Antibody replacements at the surface of DDX59

The target is a segment of human DDX59, a probable ATP-dependent RNA helicase. The site is a largely helical surface bordered by loops, with acidic, basic and nonpolar side chains.

Target sequence: NVRQIILWVEDPAKKKKLFEILNDKKLFKPPVLVFVDCKLGADLLSEAVQKITGLKSISIHSEKSQIERKNILKGLLEGDYEVVVSTGVLGRGLDLISVRLVVNFDMPSSMDEYVHQIGRVGRLGQNGTAITFINNNSKRLFWDIAKRVKPTGSILPPQLLNSP

Starting antibody Fv: VH: QVQLQESGPGLVKPSQTLSLTCTVSGYTFTDYWIHWVRQAPGQGLEWMGIINPSGGYTSYAQKFKDRLTISKDTSKNQVVLTMTNMDPVDTATYYCARLDFDYSGEYFDYWGHGTLVTVSS VL: DIVMTQTPLSLPVTPGEPASISCRASQSVSSRLAWYQQKPGQAPRLLIYDASNRATGIPPRFSGSGYGTDFTLTINNIESEDAAYYFCQQRSDYPLTFGEGTKVEIK

Predicted structure:
């Protein structure tokens, strides 16, 4: 059971919004997975999370060795990391991970990827939340997002609903 | 005020090792990544590699991976570029630059002034 | 490595008119594209980050657009000081490759 929240966030405001979420006692429940669309972005954002919030954070992406990626995921499950920032292409290793909060900092390029990423939340009847940042860069997917999320009762951003 | 300054030899002989130093001031050294970019005379920009001074993580362009090392000295606020087996085609102006990450709603990009390195007998 | 291809390589412009420079990536870089201006004898100056966001202090006549593989830098109301080289750089995957550059000249 996954609560899907869609937030309209312009690119320059995404970092501030993420920090607000991580400081929100109702939303922040470690471990947290944050998805971004690029490797450099994962590296920089994980460092910013640690510096700004004090949370133990690290990045994971394909430039890290398979051994490093396995150790990072183990650390997430064991509490060595509270936040892991990942690119979306590492889905196989992430299939075994279940977290309480997913943040799609960058909207995935397809709905198949979106479904896979939010599937990291809530396992064996546990409740969880998936928060996704969206803006005009993902305009191609607005119809599909609305179709999937609207039946769940979550309020969609007016900028998405009013898009031509 | 943020400053980056490259220093090192202006002339290197073929096959020798180049060592360039990027000294930074005006901000906390470990807060920002530093990358090196070079520009041959009359040519475009060529990205060489990057370092995170906080943990020493580096990544290099494939072209340079066998002879380039980027390292740091936190006590001196310095990043050091070391490149072995220099060749005349390596003649270029070498820049260090700070990679910004928008922490505060402002985005700045700081570059050193560059240092010309000529590789010649 | 991701190859960045700029067109045109040389662009004569008339003051007061708009100009556009194209940058194409060999694979998707999403929005992770920067644009730089470089005047003779100077280090590069960042104009645009993340495809469309102006860096601090950059005049509004500079704008960027694009997503994925095709990107455009537009300079509206060209001024004489805009004569320079312009480079794109992808910031999606290491190495962070640059385009070949476009020389903008006042004609």
């Amino acid at each position: 059971n996954v609560r899907q929240i869609i937030l309209w966030v312009e690119d320059p405001a995404k970092k501030k919004k993420l920090f607000e979420i991580l400081n929100d006692k109702k939303l922040f429940k470690p471990p947290v997975l944050v998805f971004v669309d690029c490797k450099l972005g994962a590296d920089l954002l994980s460092e910013a999370v640690q510096k700004i919030t004090g949370l133990k954070s690290i990045s994971i992406h394909s430039e890290k060795s398979q051994i490093e990626r396995k150790n990072i995921l183990k650390g997430l499950l064991e509490g060595d990391y509270e936040v892991v920032v990942s690119t979306g292409v590492l889905g196989r290793g992430l299939d075994l991970i279940s977290v309480r909060l997913v943040v799609n900092f960058d909207m995935p390029s397809s709905m198949d990827e979106y479904v896979h990423q939010i599937g990291r939340v809530g396992r064996l009847g546990q409740n969880g939340t998936a928060i996704t940042f969206i803006n005009n860069n993902s305009k191609r997917l607005f119809w599909d997002i609305a179709k999937r999320v609207k039946p769940t009762g979550s309020i969609l951003p007016p900028q998405l609903l009013n898009s031509p | 005020q943020v400053q980056l300054q490259e220093s090192g030899p202006g002339l290197v002989k073929p096959s020798q090792t180049l060592s360039l130093t990027c000294t930074v001031s005006g901000y906390t050294f470990t807060d920002y990544w530093i990358h090196w970019v070079r520009q041959a005379p009359g040519q475009g920009l060529e990205w060489m590699g990057i370092i995170n001074p906080s943990g020493g993580y580096t990544s290099y362009a494939q072209k340079f991976k066998d002879r380039l090392t980027i390292s740091k000295d936190t006590s001196k606020n310095q990043v050091v570029l070391t490149m072995t087996n220099m060749d005349p085609v390596d003649t270029a102006t070498y820049y260090c630059a700070r990679l910004d990450f928008d922490y505060s709603g402002e985005y700045f990009d700081y570059w050193g002034h560059g240092t010309l390195v000529t590789v010649s007998s | 490595d991701i190859v960045m291809t700029q067109t045109p390589l040389s662009l004569p412009v008339t003051p007061g008119e708009p100009a556009s420079i194209s940058c194409r990536a060999s694979q998707s870089v999403s929005s992770r594209l920067a644009w730089y201006q470089q005047k003779p004898g100077q280090a590069p100056r960042l104009l645009i980050y993340d495809a469309s966001n102006r860096a601090t202090g950059i005049p509004p006549r500079f704008s960027g657009s694009g997503y994925g593989t095709d990107f455009t830098l537009t300079i509206n109301n060209i001024e004489s000081e805009d004569a320079a080289y312009y480079f794109c750089q992808q910031r999606s995957d290491y190495p962070l490759t640059f385009g070949e550059g476009t020389k903008v000249e006042i004609k």

Antibody residues carry H: for the heavy chain or L: for the light chain, and unprefixed residues belong to the target. Numbering is sequential along each chain rather than by an antibody scheme. Nothing here is measured: structures and binding effects alike are computed.

At the start, H:W33 hydrogen-bonds to E47, the CDR-H3 loop covers L40, L44, A48 and I52, and the light chain meets the stretch around D37 and K39. Each mutant is built on the running best and compared with it.

Q: What does H:Y103F + L:S31R do to the starting design?

A: Computed binding goes down sharply, and the start remains the running best. H:Y103 originally rests against A48 and I52, while L:S31 only grazes D11 and N137. The mutant cannot be placed reliably on the target, so contacts cannot explain the loss.

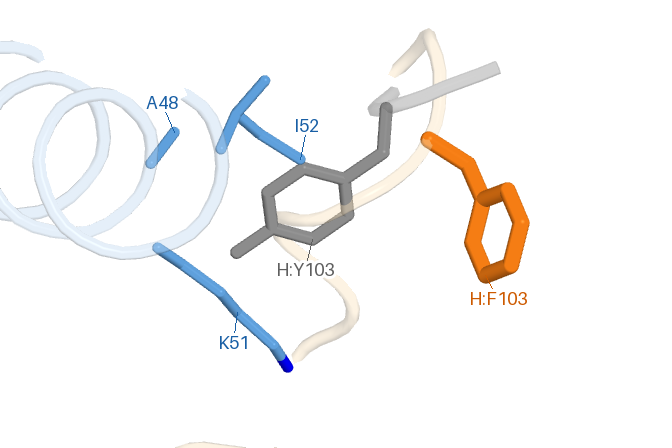
H:Y103F is shown near A48, K51 and I52, with the old side chain gray, the new one orange and target residues blue. Only one of the repeated predictions is pictured each time, with dashes for its possible hydrogen bonds; only those that persist from model to model count as bonds in the text.

Q: How about L:S30R + L:S31R + L:R32Y, all in CDR-L1?

A: This mutant is predicted to boost binding greatly and becomes the running best. L:R30 trades serine's hydrogen bond to D37 for a salt bridge and a bond to that residue's backbone. L:R31 forms salt bridges with D11 and D106, though it sits near the like-charged K14. L:Y32 gives up arginine's bridges to D37 and D106, but hydrogen-bonds to D37 and stays against C38. Spreading positive charge along the loop plausibly suits this acidic patch, although no single replacement can take the credit.

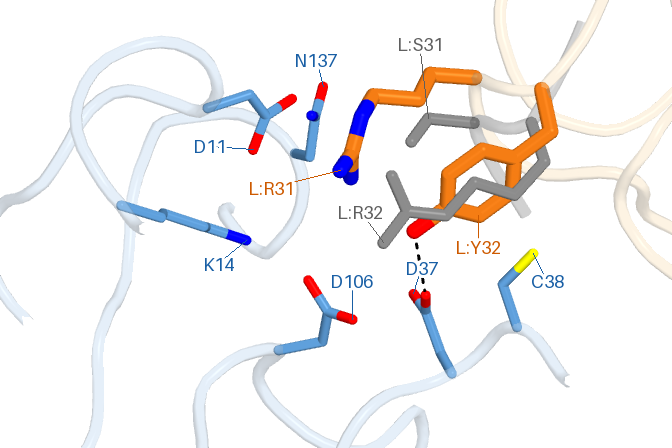
L:R32Y and L:S31R are shown with D11, K14, D37, C38 and D106.

Q: What follows from H:D31Q + H:E106F?

A: The predicted effect is strongly negative, and the pair is dropped. H:Q31 loses aspartate's salt bridge to K51. In CDR-H3, H:F106 lies against C38, G41 and L44 but cannot keep glutamate's bridge to K15. The added nonpolar contact apparently fails to repay the lost charge pairs.

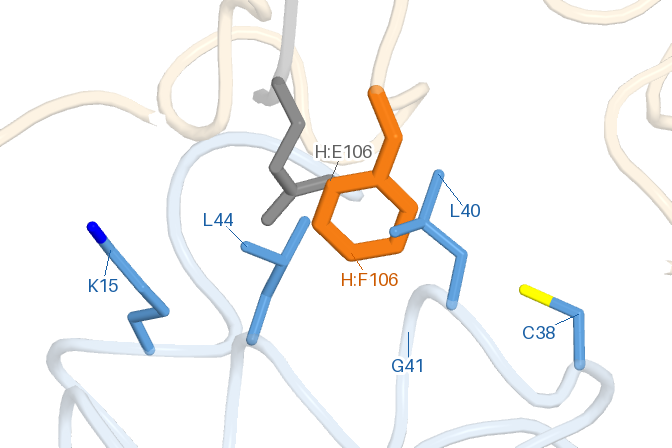
H:E106F is shown among K15, C38, G41 and L44.

Q: Where does L:R30S + L:A34N lead?

A: Computed binding goes down slightly, so the running best stands. L:S30 still hydrogen-bonds to D37 but lacks arginine's salt bridge, and H:E106 loses its bridge to K15. Either loss may contribute. Neither L:A34 nor L:N34 makes lasting contact with the target.

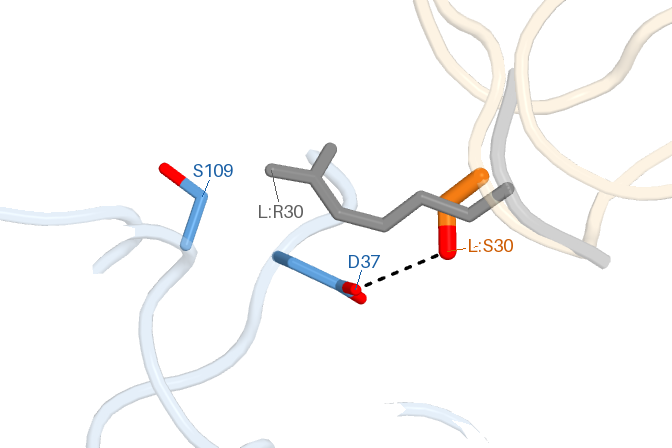
L:R30S is shown with D37 and S109.

Q: And H:Y103F + H:E106F + L:R30S?

A: The combination is expected to reduce affinity and is set aside. H:Y103 lies against K15, K16 and F19 in the running best, whereas H:F103 here keeps only K15. H:F106 touches G41 and L44 without bridging to K15, and L:S30 forfeits the bridge to D37. Lost charge pairing is again a reasonable suspect.

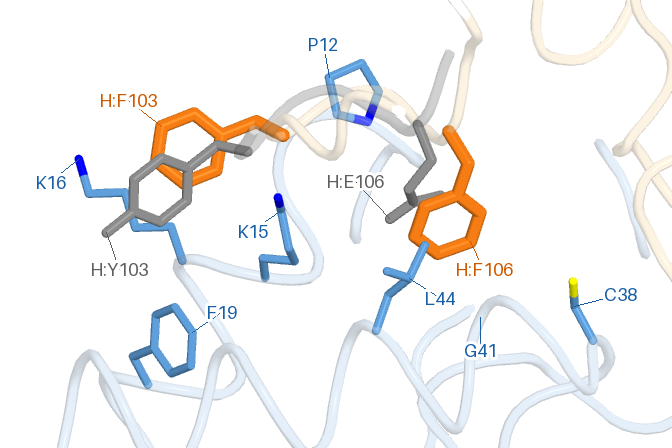
H:Y103F and H:E106F are shown with K15, K16, F19, G41 and L44.

Q: What happens with H:D100H + H:Y103F in CDR-H3?

A: The predicted effect is positive, and both replacements are carried forward. H:F103 keeps K15 and F19 and exchanges K16 for the nonpolar I52, while neighbouring H:F101 gains K15 and A48. Neither H:D100 nor H:H100 holds a steady target contact, so any contribution there is probably indirect. Since H:Y103F also appears in losing mutants, its value may depend on its company.

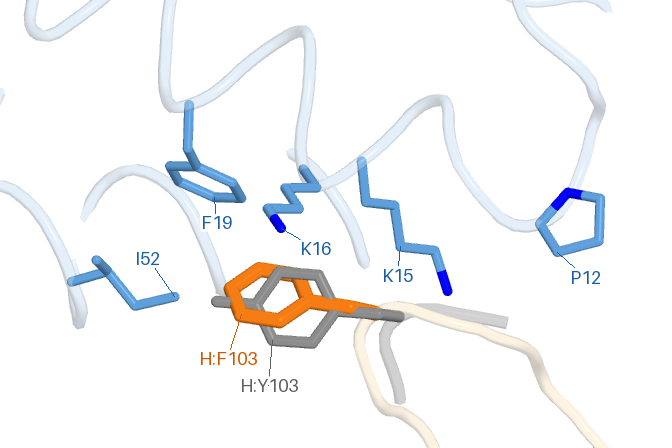
H:Y103F is shown beside K15, K16, F19 and I52.

Q: How does H:F101T + L:Y94I fare?

A: It is predicted to diminish binding and is not kept. H:F101 covers K15, L44 and A48, whereas the small threonine only brushes the first two. In CDR-L3, L:I94 retains E63 but loses tyrosine's contacts with K39 and L40 and its hydrogen bond to D43. Both rings seem to provide useful reach, though their effects are not separated.

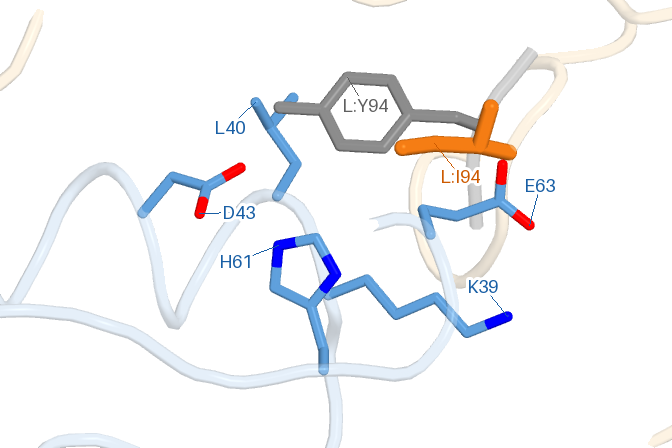
L:Y94I is shown with K39, L40, D43 and E63.

Q: What of H:T30D + H:W33K + H:D102N + H:F103Q + H:S104E?

A: Computed binding goes down steeply, leaving the running best unchanged. Beforehand, H:T30 and H:D102 make backbone hydrogen bonds with K51 and K15 respectively, and H:S104 grazes P12. H:W33 covers L40, D43 and L44 while bonding to E47, and H:F103 meets K15, F19 and I52. No dependable bound arrangement emerges for the mutant, so blaming the exchange of aromatic rings for polar side chains is only a guess.

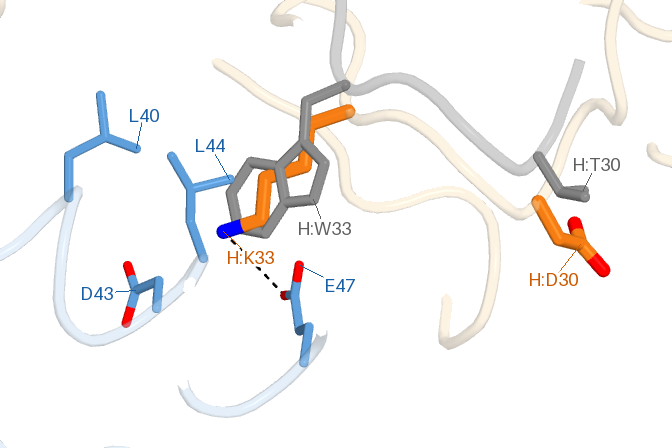
H:W33K and H:T30D are shown with L40, D43, L44 and E47.

Q: What comes of H:Y57H + H:E106F?

A: The predicted effect is negative, and the mutant is discarded. In CDR-H2, H:H57 loses only tyrosine's faint touch on D43. H:F106 settles against C38, L40 and L44 at the cost of the K15 salt bridge. H:E106F has now lost in three different combinations, which suggests that the charge matters.

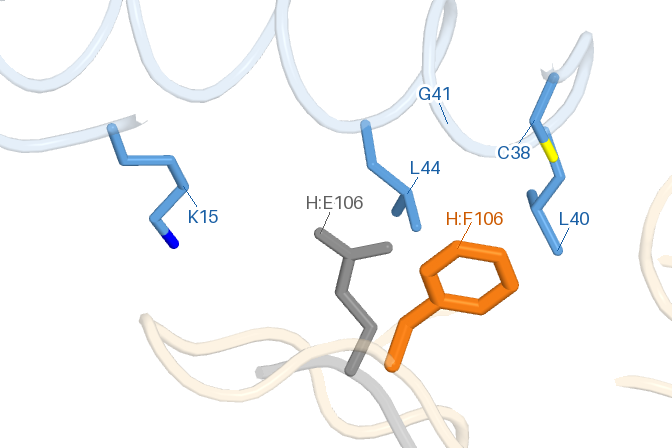
H:E106F is shown near K15, C38, L40 and L44.

Q: How does H:Y57H + H:S59K + H:A61N + H:F101W + L:R30K compare?

A: It is expected to enhance affinity slightly and becomes the running best. The larger ring of H:W101 keeps K15, L44 and A48 and extends to I52. In CDR-H2, H:K59 forms a salt bridge with E63, which serine hardly reaches. L:K30 holds the D37 backbone but loses the salt bridge, while H:H57 and the framework residue H:N61 have no stable target contact. Broader nonpolar coverage and the new charge pair may share in the gain.

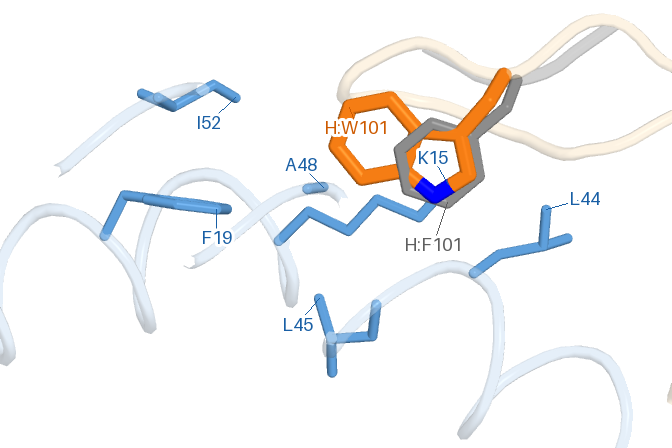
H:F101W is shown with K15, L44, A48 and I52.

Q: What does H:S54K do alone?

A: Computed binding is essentially unchanged, and serine stays. At this CDR-H2 position, serine skims E47 and K51, and lysine skims only E47. An opposite charge nearby does not guarantee a salt bridge.

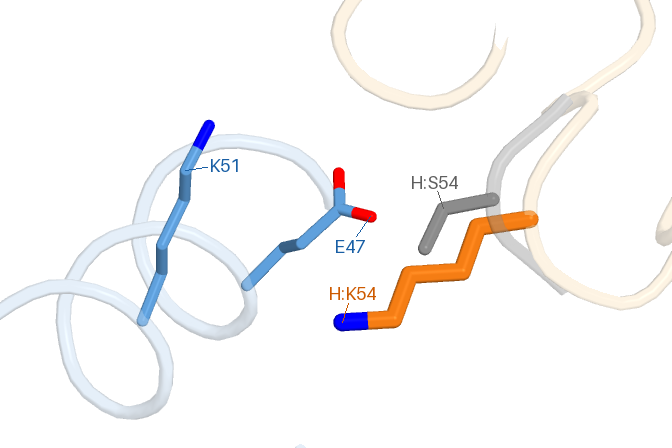
H:S54K is shown beside E47 and K51.

Q: And H:K59S + H:N61A + L:N53K?

A: The predicted effect is neutral, so the running best holds. H:S59 gives up the E63 bridge, and H:A61, like the asparagine, has no steady contact. In CDR-L2, L:K53 gains a contact with P12. Either the bridge is worth little or the other changes offset its loss.

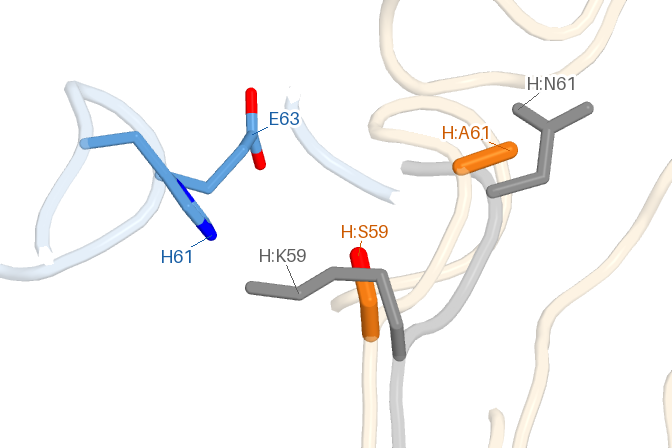
H:K59S and H:N61A are shown with target residues H61 and E63.

Q: What results from L:K30R + L:N53K + L:R54L?

A: Expected affinity stays about level, and nothing is adopted. L:R30 restores the D37 salt bridge, L:K53 just grazes P12, and neither L:R54 nor L:L54 engages the target. Meanwhile H:K59 loses E63, so the changes may cancel, or each may be minor.

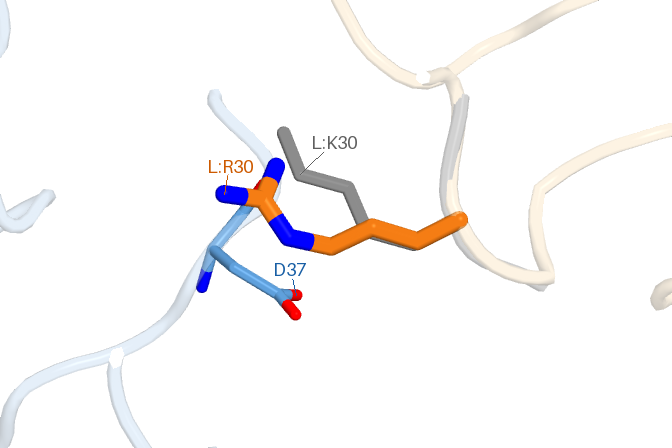
L:K30R is shown next to D37.

Q: Where does H:T30Q + H:F103T leave the design?

A: Computed binding hardly moves, and the running best is retained. H:Q30 makes a backbone hydrogen bond with K51, which threonine only brushes in this design. H:T103 gives up the ring's close fit against K15, F19 and I52. That ring may therefore be dispensable here, or its loss may be compensated.

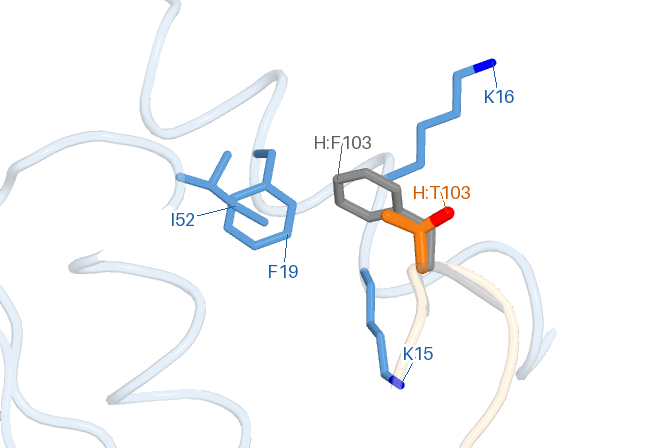
H:F103T is shown with K15, K16, F19 and I52.

The overall best carries H:Y57H + H:S59K + H:A61N + H:D100H + H:F101W + H:Y103F + L:S30K + L:S31R + L:R32Y. Together these replacements are predicted to boost binding greatly over the start, and the interface is modelled with confidence.

Final sequence: VH: QVQLQESGPGLVKPSQTLSLTCTVSGYTFTDYWIHWVRQAPGQGLEWMGIINPSGGHTKYNQKFKDRLTISKDTSKNQVVLTMTNMDPVDTATYYCARLHWDFSGEYFDYWGHGTLVTVSS VL: DIVMTQTPLSLPVTPGEPASISCRASQSVKRYLAWYQQKPGQAPRLLIYDASNRATGIPPRFSGSGYGTDFTLTINNIESEDAAYYFCQQRSDYPLTFGEGTKVEIK

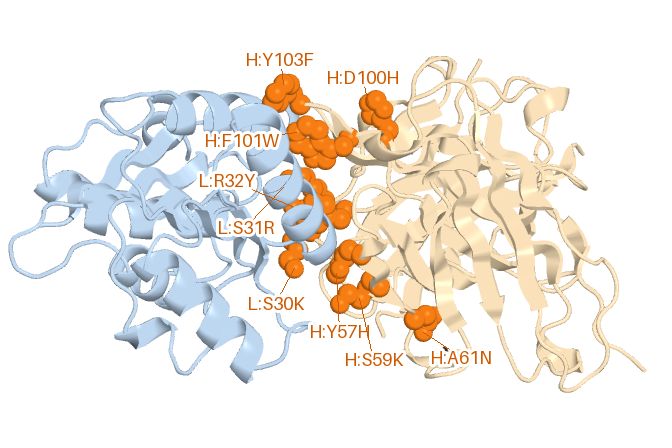
The whole final complex shows the target in pale blue and the binder in pale orange, with side chains that differ from the start as orange spheres.

For this target, the predictions favor a basic CDR-L1 facing D11, D37 and D106: L:K30 or L:R30, together with L:R31 and L:Y32. They favor aromatic side chains over the helix bearing L40, L44 and A48, namely H:W33, L:Y94 and H:W101 or H:F101, with the first two also hydrogen-bonding to E47 and D43. They also favor the acidic H:E106 opposite K15.

There appears to be more latitude at H:S54, H:K59 and H:F103. Although the evidence comes from combined replacements, the predictions argue against trading the salt bridge of H:E106 for nonpolar bulk, returning to L:S30, or exchanging the central aromatic rings for smaller or charged side chains.